# Editing a minibinder against a CheX-like protein

The target is a chemotaxis phosphatase CheX-like domain-containing protein from unclassified Candidatus Omnitrophota.

Target sequence: MMFAKAQNKELETFAQILSQSVIALFQERGQASFSQPPKLEQKNIYEYEGRMRVDGMEKFNNEATYISAVNYYLNAADMAKHKAIGVVVVYVPQDYLAKMMKTLQYPLFDDDNDDALRDSCGTLCNIIAGRFKSDMKAAGYQELEMSPFINFRNSSFSGVEFCGSEFQKYDLNFFLENNQKKMVIELSIGIVPKR

Starting minibinder: SSEYDFGFTREEAEEYLELLRTPEGQEEALEAIANADTDESSVAGRLAAKVLRVIPALGDPEMRPRSEQLKERLVRVLRRKLEEALAA

Structure prediction before any mutation:
């Protein structure tokens, strides 16, 4: 078996841009800093039925998580064909999401239920994905199209669209209060042309 | 717990409760909040100004609630706070 398709050589650069996008977002909206620099880990993509597998149980030692994703496309035509160039997946432990969103000044009320919290995770994913799109453009890359966010139940067999020629992704690990990991972001993204 | 205190006075509470009594008034108030339309000449604008002073995120296109359930809860919270102000 050959690996004949070239891996995106800029994947680490894109992961660094995304990590800085998230740091800036938390600073600007929450006046909050992570307790240590984000830890970036390159990992293999596991496929299920042509999609990138989503498994929140792997990210937080079998703790239940909220999971949201946004796809990227090079243009509207590719979006219409479901030809993704990438995906961002956000994972937050169920017992921390409300505190994280409150830090970001997202309006949550005391009686908010699971559906409201799930929507707030989707909003978080959307804001992160939008900031990454902007920062990619500012770095000189082609402006990407974004999907609406997609929420998942915590399941080992869920999958998201991704750039099918890519074999590796990054896990970005974010630490809050006392160096506790409270958010993981997966980035899978192919070659994005410079403008 | 929620610590939102909008500072409603007894005098203004009747007017805002009357606005929120109907679905049409609720939608007008929610739209004024979402668009940050704080025009003093309308009841909805004055209510929006009070709400947005406390929860600016509701007027931020990136952060405002997208769920209909969250909108319904906002209306419920506002009505409760207004009723408390009226009873004081």
């Amino acid at each position: 078996m050959m690996f004949a398709k070239a891996q995106n050589k800029e994947l680490e650069t894109f992961a660094q841009i995304l990590s800085q996008s998230v740091i800036a977002l938390f600073q600007e909206r929450g006046q909050a800093s992570f307790s240590q620099p984000p830890k970036l880990e390159q990992k293999n993509i596991y496929e299920y039925e042509g999609r990138m597998r989503v498994d929140g149980m792997e990210k937080f030692n079998n703790e239940a998580t909220y999971i949201s994703a946004v796809n990227y496309y090079l243009n509207a035509a590719d979006m219409a064909k479901h030809k993704a160039i990438g995906v961002v997946v956000v994972y937050v432990p169920q017992d921390y999401l409300a505190k994280m969103m409150k830090t970001l000044q997202y309006p949550l009320f005391d009686d908010d239920n699971d559906d409201a919290l799930r929507d707030s995770c989707g909003t978080l994913c959307n804001i992160i994905a939008g900031r990454f799109k902007s920062d990619m453009k500012a770095a000189g890359y082609q402006e990407l199209e974004m999907s609406p966010f997609i929420n998942f139940r915590n399941s080992s067999f869920s999958g998201v669209e991704f750039c099918g020629s890519e074999f590796q992704k990054y896990d970005l690990n974010f630490f809050l209060e006392n160096n506790q990991k409270k958010m993981v972001i997966e980035l899978s993204i192919g070659i994005v042309p410079k403008r | 717990s929620s610590e939102y205190d909008f500072g409603f006075t007894r005098e203004e509470a009747e007017e805002y409760l009357e606005l929120l009594r109907t679905p049409e008034g609720q939608e007008e108030a929610l739209e004024a909040i979402a668009n940050a339309d704080t025009d003093e000449s309308s009841v909805a604008g004055r209510l929006a100004a009070k709400v947005l002073r406390v929860i600016p995120a509701l007027g931020d296109p990136e952060m405002r609630p997208r769920s209909e359930q969250l909108k319904e809860r906002l209306v419920r919270v506002l009505r409760r706070k207004l009723e408390e102000a009226l009873a004081a």

All structures and outcomes described here were computed, not measured.

## 1. Positions 73 and 77

The first design made two edits in helix 4 of the binder: R to Y at position 73 and V to I at position 77. R73 had formed a salt bridge with the target's D112, and V77 had rested against its F109.

The design ranked far lower than the starting binder, which remained the incumbent. No reliable binding pose emerged. Tyrosine cannot supply arginine's positive charge, a plausible cost beside aspartate, but either edit could have been responsible.

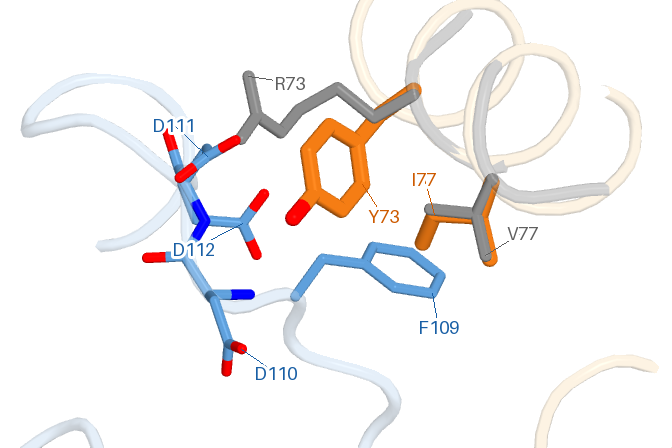
R to Y at position 73 and V to I at position 77, overlaid on the earlier pose, with old side chains gray, new ones orange and target residues F109, D110, D111 and D112 blue. Throughout, dashed lines are the polar contacts of just the one model drawn; the text goes by what most predictions agree on, which may be fewer bonds.

## 2. Position 4

The edit was Y to E at position 4, in a loop near the binder's N terminus. Y4 had lain against the target's F109.

Predicted affinity fell, and the binder's placement became uncertain. Glutamate probably made a poor substitute for an aromatic ring beside phenylalanine, and it added negative charge near an already acidic target loop.

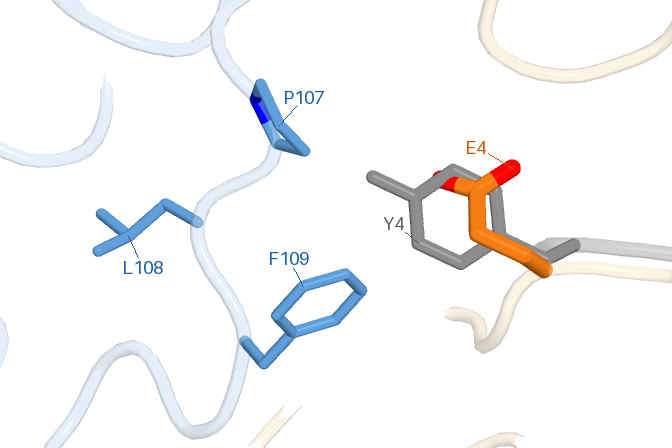
Y to E at position 4, with target residues P107, L108 and F109.

## 3. Positions 63 and 77

This design combined M to N at position 63 with V to I at position 77. The binder's loop residue M63 had nestled among the target's R29, L104, Y106 and I127, while V77 had touched F109.

The modelled interaction got much weaker, with no dependable pose. Short, polar asparagine seems ill suited to methionine's largely hydrophobic surroundings, although the accompanying edit prevented a firm attribution.

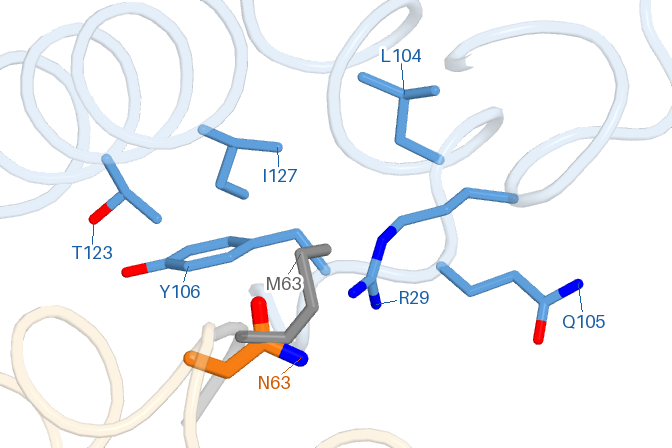
M to N at position 63, overlaid on the earlier pose, with target residues including R29, L104, Y106 and I127.

## 4. Positions 69 and 77

Helix 4 received Q to R at position 69 and V to W at position 77. Q69 had made no consistent contact with the target, whereas V77 had met F109.

The design scored below the incumbent and could not be placed with confidence. Arginine might have suited the target's nearby aspartates, and tryptophan might have crowded F109, but their effects could not be separated.

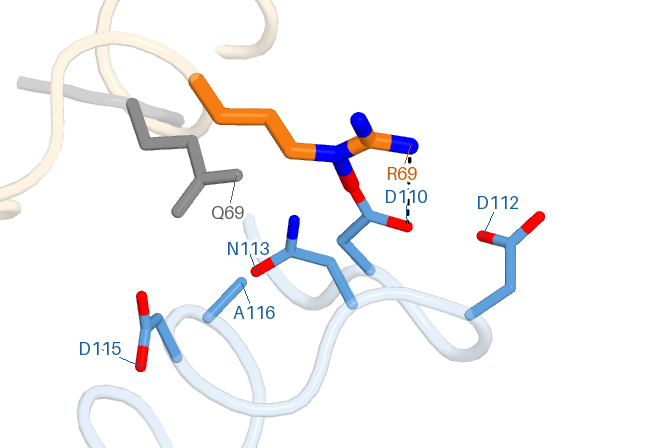
Q to R at position 69, with target residues including D110, D112 and D115.

## 5. Positions 60 and 74

The edits were D to Q at position 60, in a binder loop, and L to K at position 74, in helix 4. D60 had made a salt bridge with the target's R29, and L74 had leaned on F109.

Together they were predicted to be damaging, and the pose was unresolved. One edit neutralized a partner for arginine and the other put a charge beside an aromatic ring. Either could have contributed.

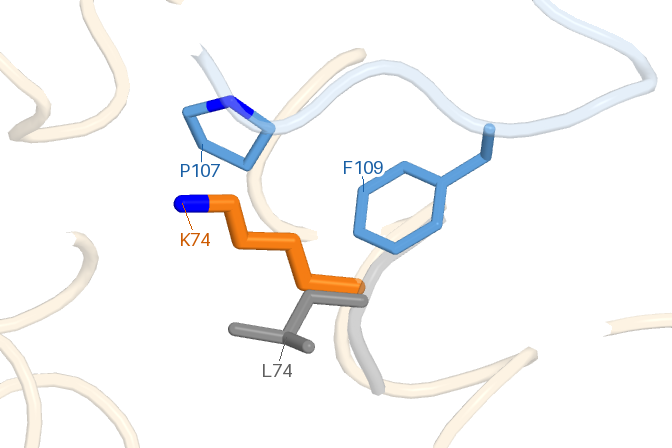
L to K at position 74, overlaid on the earlier pose, with target residues P107 and F109.

## 6. Position 55

Next came I to M at position 55, a binder loop residue that had sat against the target's P107.

Predicted affinity fell sharply, and no trustworthy pose was found. Both side chains are hydrophobic, so shape may have mattered: methionine is longer and more flexible, and lacks isoleucine's branch next to the backbone.

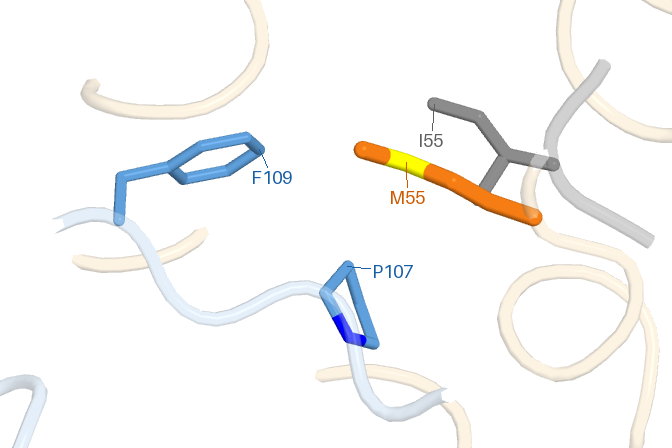
I to M at position 55, with target residues P107 and F109.

## 7. Position 62

This design carried E to G at position 62. The binder's loop residue E62 had lain along the target's R29 and formed a salt bridge with it.

It ranked lower than the incumbent, with its docking left in doubt. Glycine has no side chain to offer the target, and its flexibility may also have loosened the binder's loop.

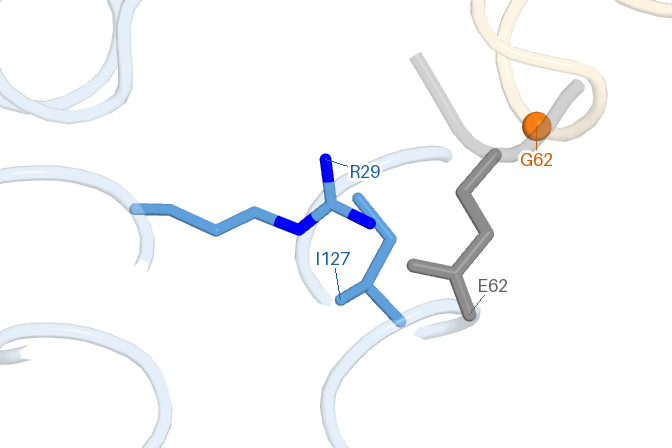
E to G at position 62, overlaid on the earlier pose, with target residues R29 and I127.

## 8. Position 67

The edit was S to L at position 67, in the loop just before helix 4. S67 had made a hydrogen bond to the target's D119.

The modelled interaction got weaker and gave no clear pose. Leucine's side chain cannot donate a hydrogen bond, and its bulk may have been awkward where a small hydroxyl had approached the carboxylate.

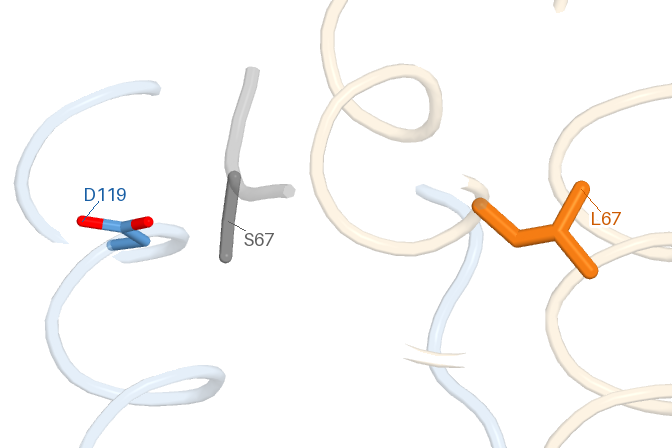
S to L at position 67, overlaid on the earlier pose, with target residue D119.

## 9. Position 60

Here the only edit was D to T at position 60, where the binder's aspartate had paired with the target's R29.

The design scored far below the incumbent, without a credible pose. Threonine is polar but uncharged, so losing the salt bridge is a likely reason. That also fits design 5, which had put neutral glutamine here.

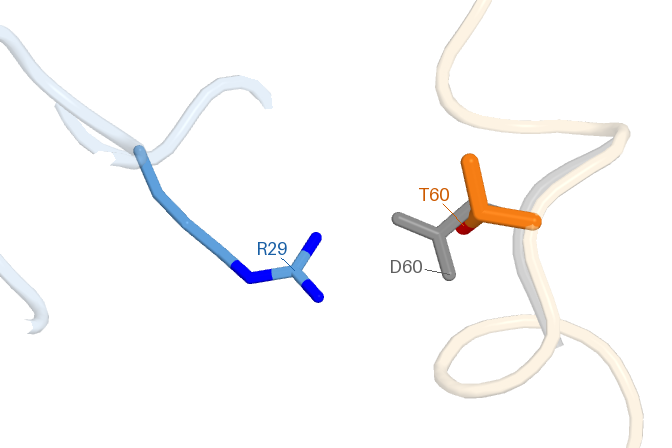
D to T at position 60, overlaid on the earlier pose, with target residue R29.

## 10. Position 63

The binder received M to R at position 63. Its methionine had contacted the target's R29, L104, Y106 and I127.

This was predicted to be highly damaging, and the complex had no well-defined arrangement. Arginine would bring a positive charge into a mostly nonpolar patch and close to R29. Together with design 3, this suggested that the site prefers a hydrophobic side chain.

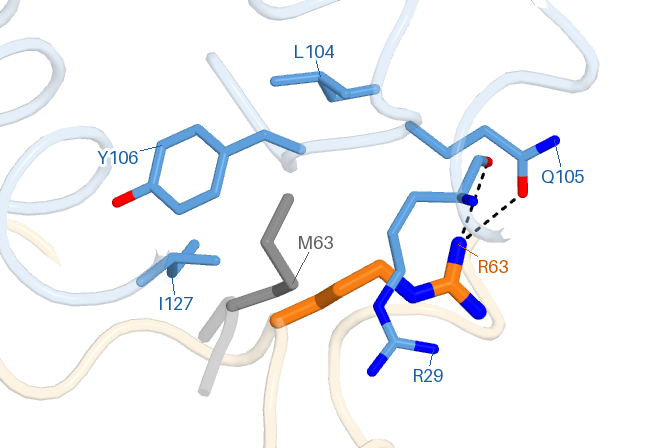
M to R at position 63, with target residues including R29, L104, Y106 and I127.

## 11. Position 74

The edit was L to W at position 74, where helix 4 of the binder had pressed against the target's F109.

Predicted affinity fell, and the pose was again unreliable. Tryptophan can pair well with phenylalanine, but its large, rigid ring may not have fitted here. With the lysine of design 5, this hinted at a need for a nonpolar side chain of moderate size.

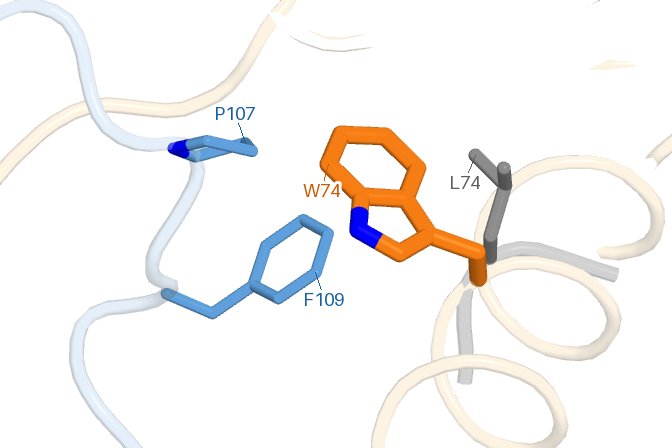
L to W at position 74, with target residues P107 and F109.

## 12. Position 69

This design made the edit Q to L at position 69, in helix 4. The binder's glutamine had had no lasting contact with the target.

It scored above the incumbent and replaced it. L69 settled against the target's helical residues D115 and D119, while the binder's E62 gained contacts with I127 and R131. Leucine is not an obvious partner for aspartates, but it may have covered their nonpolar carbons or steadied helix 4. The arginine in design 4 had come with another edit, so it offered no clean comparison.

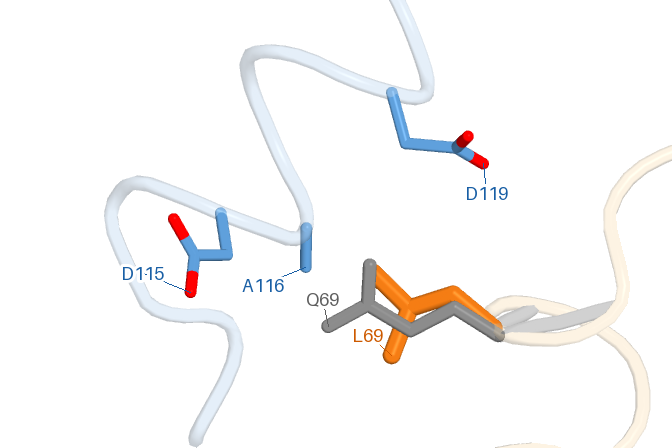
Q to L at position 69, with the old binder overlaid on the new pose and target residues D115, A116 and D119.

## 13. Positions 55 and 66

Two binder loop residues changed: I to L at position 55 and R to W at position 66. I55 had contacted the target's P107, and R66 had only grazed N126.

The modelled interaction got stronger, and this design became the incumbent, with L69 retained. L55 still met P107, while W66 found no consistent target partner. Elsewhere, the binder's S67 gained contact with F149, and its E62 stopped resting against R131. These contacts did not reveal which edit had helped.

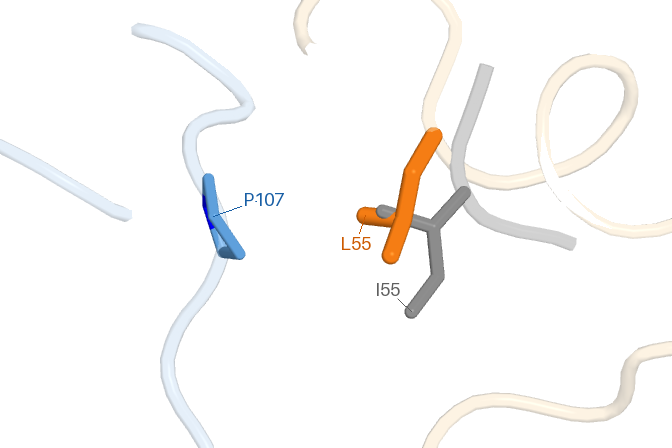
I to L at position 55, with target residue P107.

## 14. Position 55

The edit L to I at position 55 restored the binder's original residue while keeping W66 and L69. L55 had been touching the target's P107.

Predicted affinity rose, making this the new incumbent. I55 kept the P107 contact. The binder's S2 gained a backbone hydrogen bond to D110, and its E62 lost the salt bridge with R29. Isoleucine had now outranked both methionine and leucine, perhaps because its branching suited the loop and the neighboring proline.

This design differed from design 12 only by W66, so the tryptophan could be credited with a predicted gain. Its contacts did not explain why.

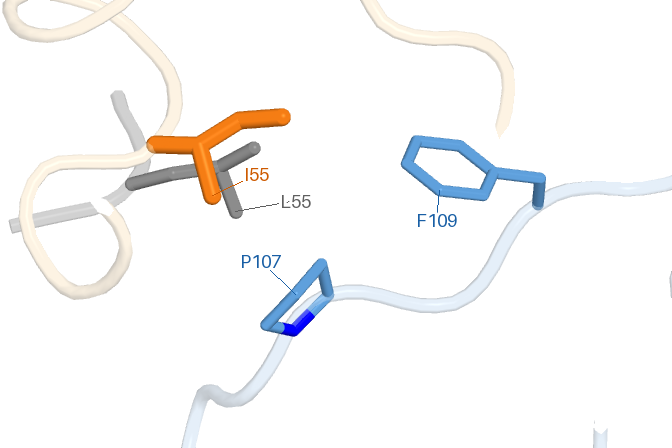
L to I at position 55, with target residues P107 and F109.

## 15. Position 4

This design carried Y to W at position 4. In the incumbent, Y4 had hydrogen-bonded to the backbone of the target's L108 and lain against both L108 and F109.

It ranked far lower, and the incumbent stayed. W4 preserved the hydrogen bond and the F109 contact but no longer nestled against L108, while the binder's E62 regained its salt bridge with R29. Those changes only partly explain so large a drop. Since glutamate had also ranked lower, the site probably depends on tyrosine's particular shape as well as its aromatic character.

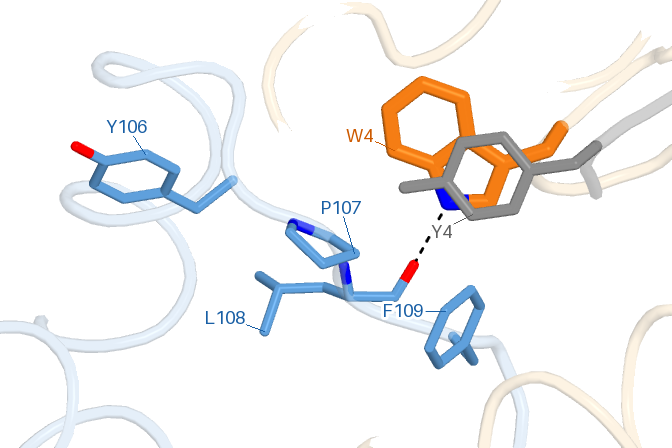
Y to W at position 4, with target residues Y106, P107, L108 and F109.

## 16. Position 62

The edit E to G at position 62 was applied to the current incumbent. Here the binder's E62 had hydrogen-bonded to the target's Y106, touched I127 and formed a salt bridge with R131.

The modelled interaction got much weaker, and the edit was discarded. G62 made only a backbone hydrogen bond to N126. The binder's I55 and L70 gained contact with F109, and its D60 hydrogen-bonded to Y106, but S1 and S2 lost their hydrogen bonds to D110. The acidic E3 also moved away from D110, which might have eased repulsion without making up for the losses. As in design 7, glutamate probably helped to anchor the loop, although its partners had changed.

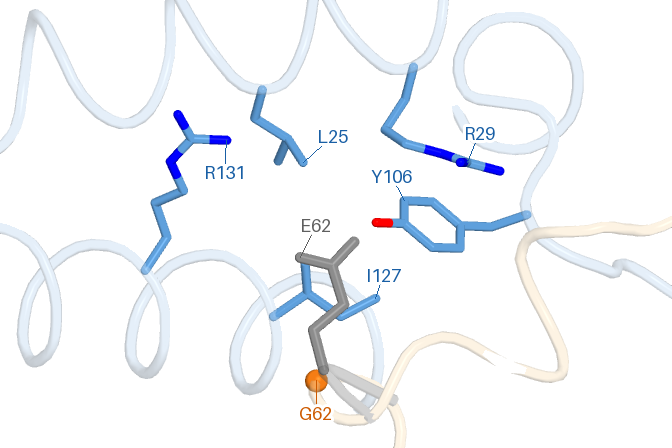
E to G at position 62, with target residues including R29, Y106, I127 and R131.

## The resulting binder

Design 14 was the best overall. It ranked far higher than the starting binder and had a confidently predicted interface, with two lasting edits: R to W at position 66 and Q to L at position 69.

Final sequence: SSEYDFGFTREEAEEYLELLRTPEGQEEALEAIANADTDESSVAGRLAAKVLRVIPALGDPEMRPWSELLKERLVRVLRRKLEEALAA

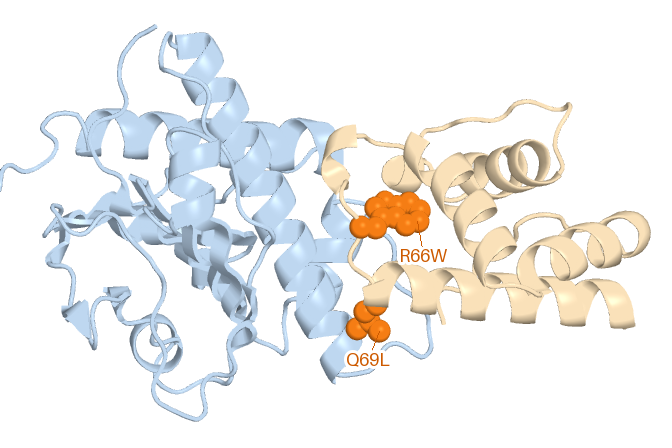
The final complex, with the target pale blue, the binder pale orange and the side chains that differ from the start as orange spheres.

## What this target wants

The predictions favor closely fitted hydrophobic side chains around the target loop from Y106 to F109. On the binder, that means tyrosine at position 4, isoleucine at 55, methionine at 63 and leucine at 74. L58 and V77 also covered this loop, though neither was edited alone.

Around that patch, the predictions favor complementary polar groups: acidic binder residues at 60 and 62 for the target's R29 and R131, and a small hydrogen-bond donor at 67 for D119. In the final model, the binder's R73 and R76 paired with D112 and D111, but their individual contributions were not tested. Leucine at 69 and tryptophan at 66 were both predicted to be advantageous, the latter without a steady target contact.

The predictions argue against removing the binder's acidic anchors, placing charges at 4 or 63, or putting leucine at 67. They also disfavor methionine at 55 and tryptophan at 4 or 74, where hydrophobic character alone was not enough.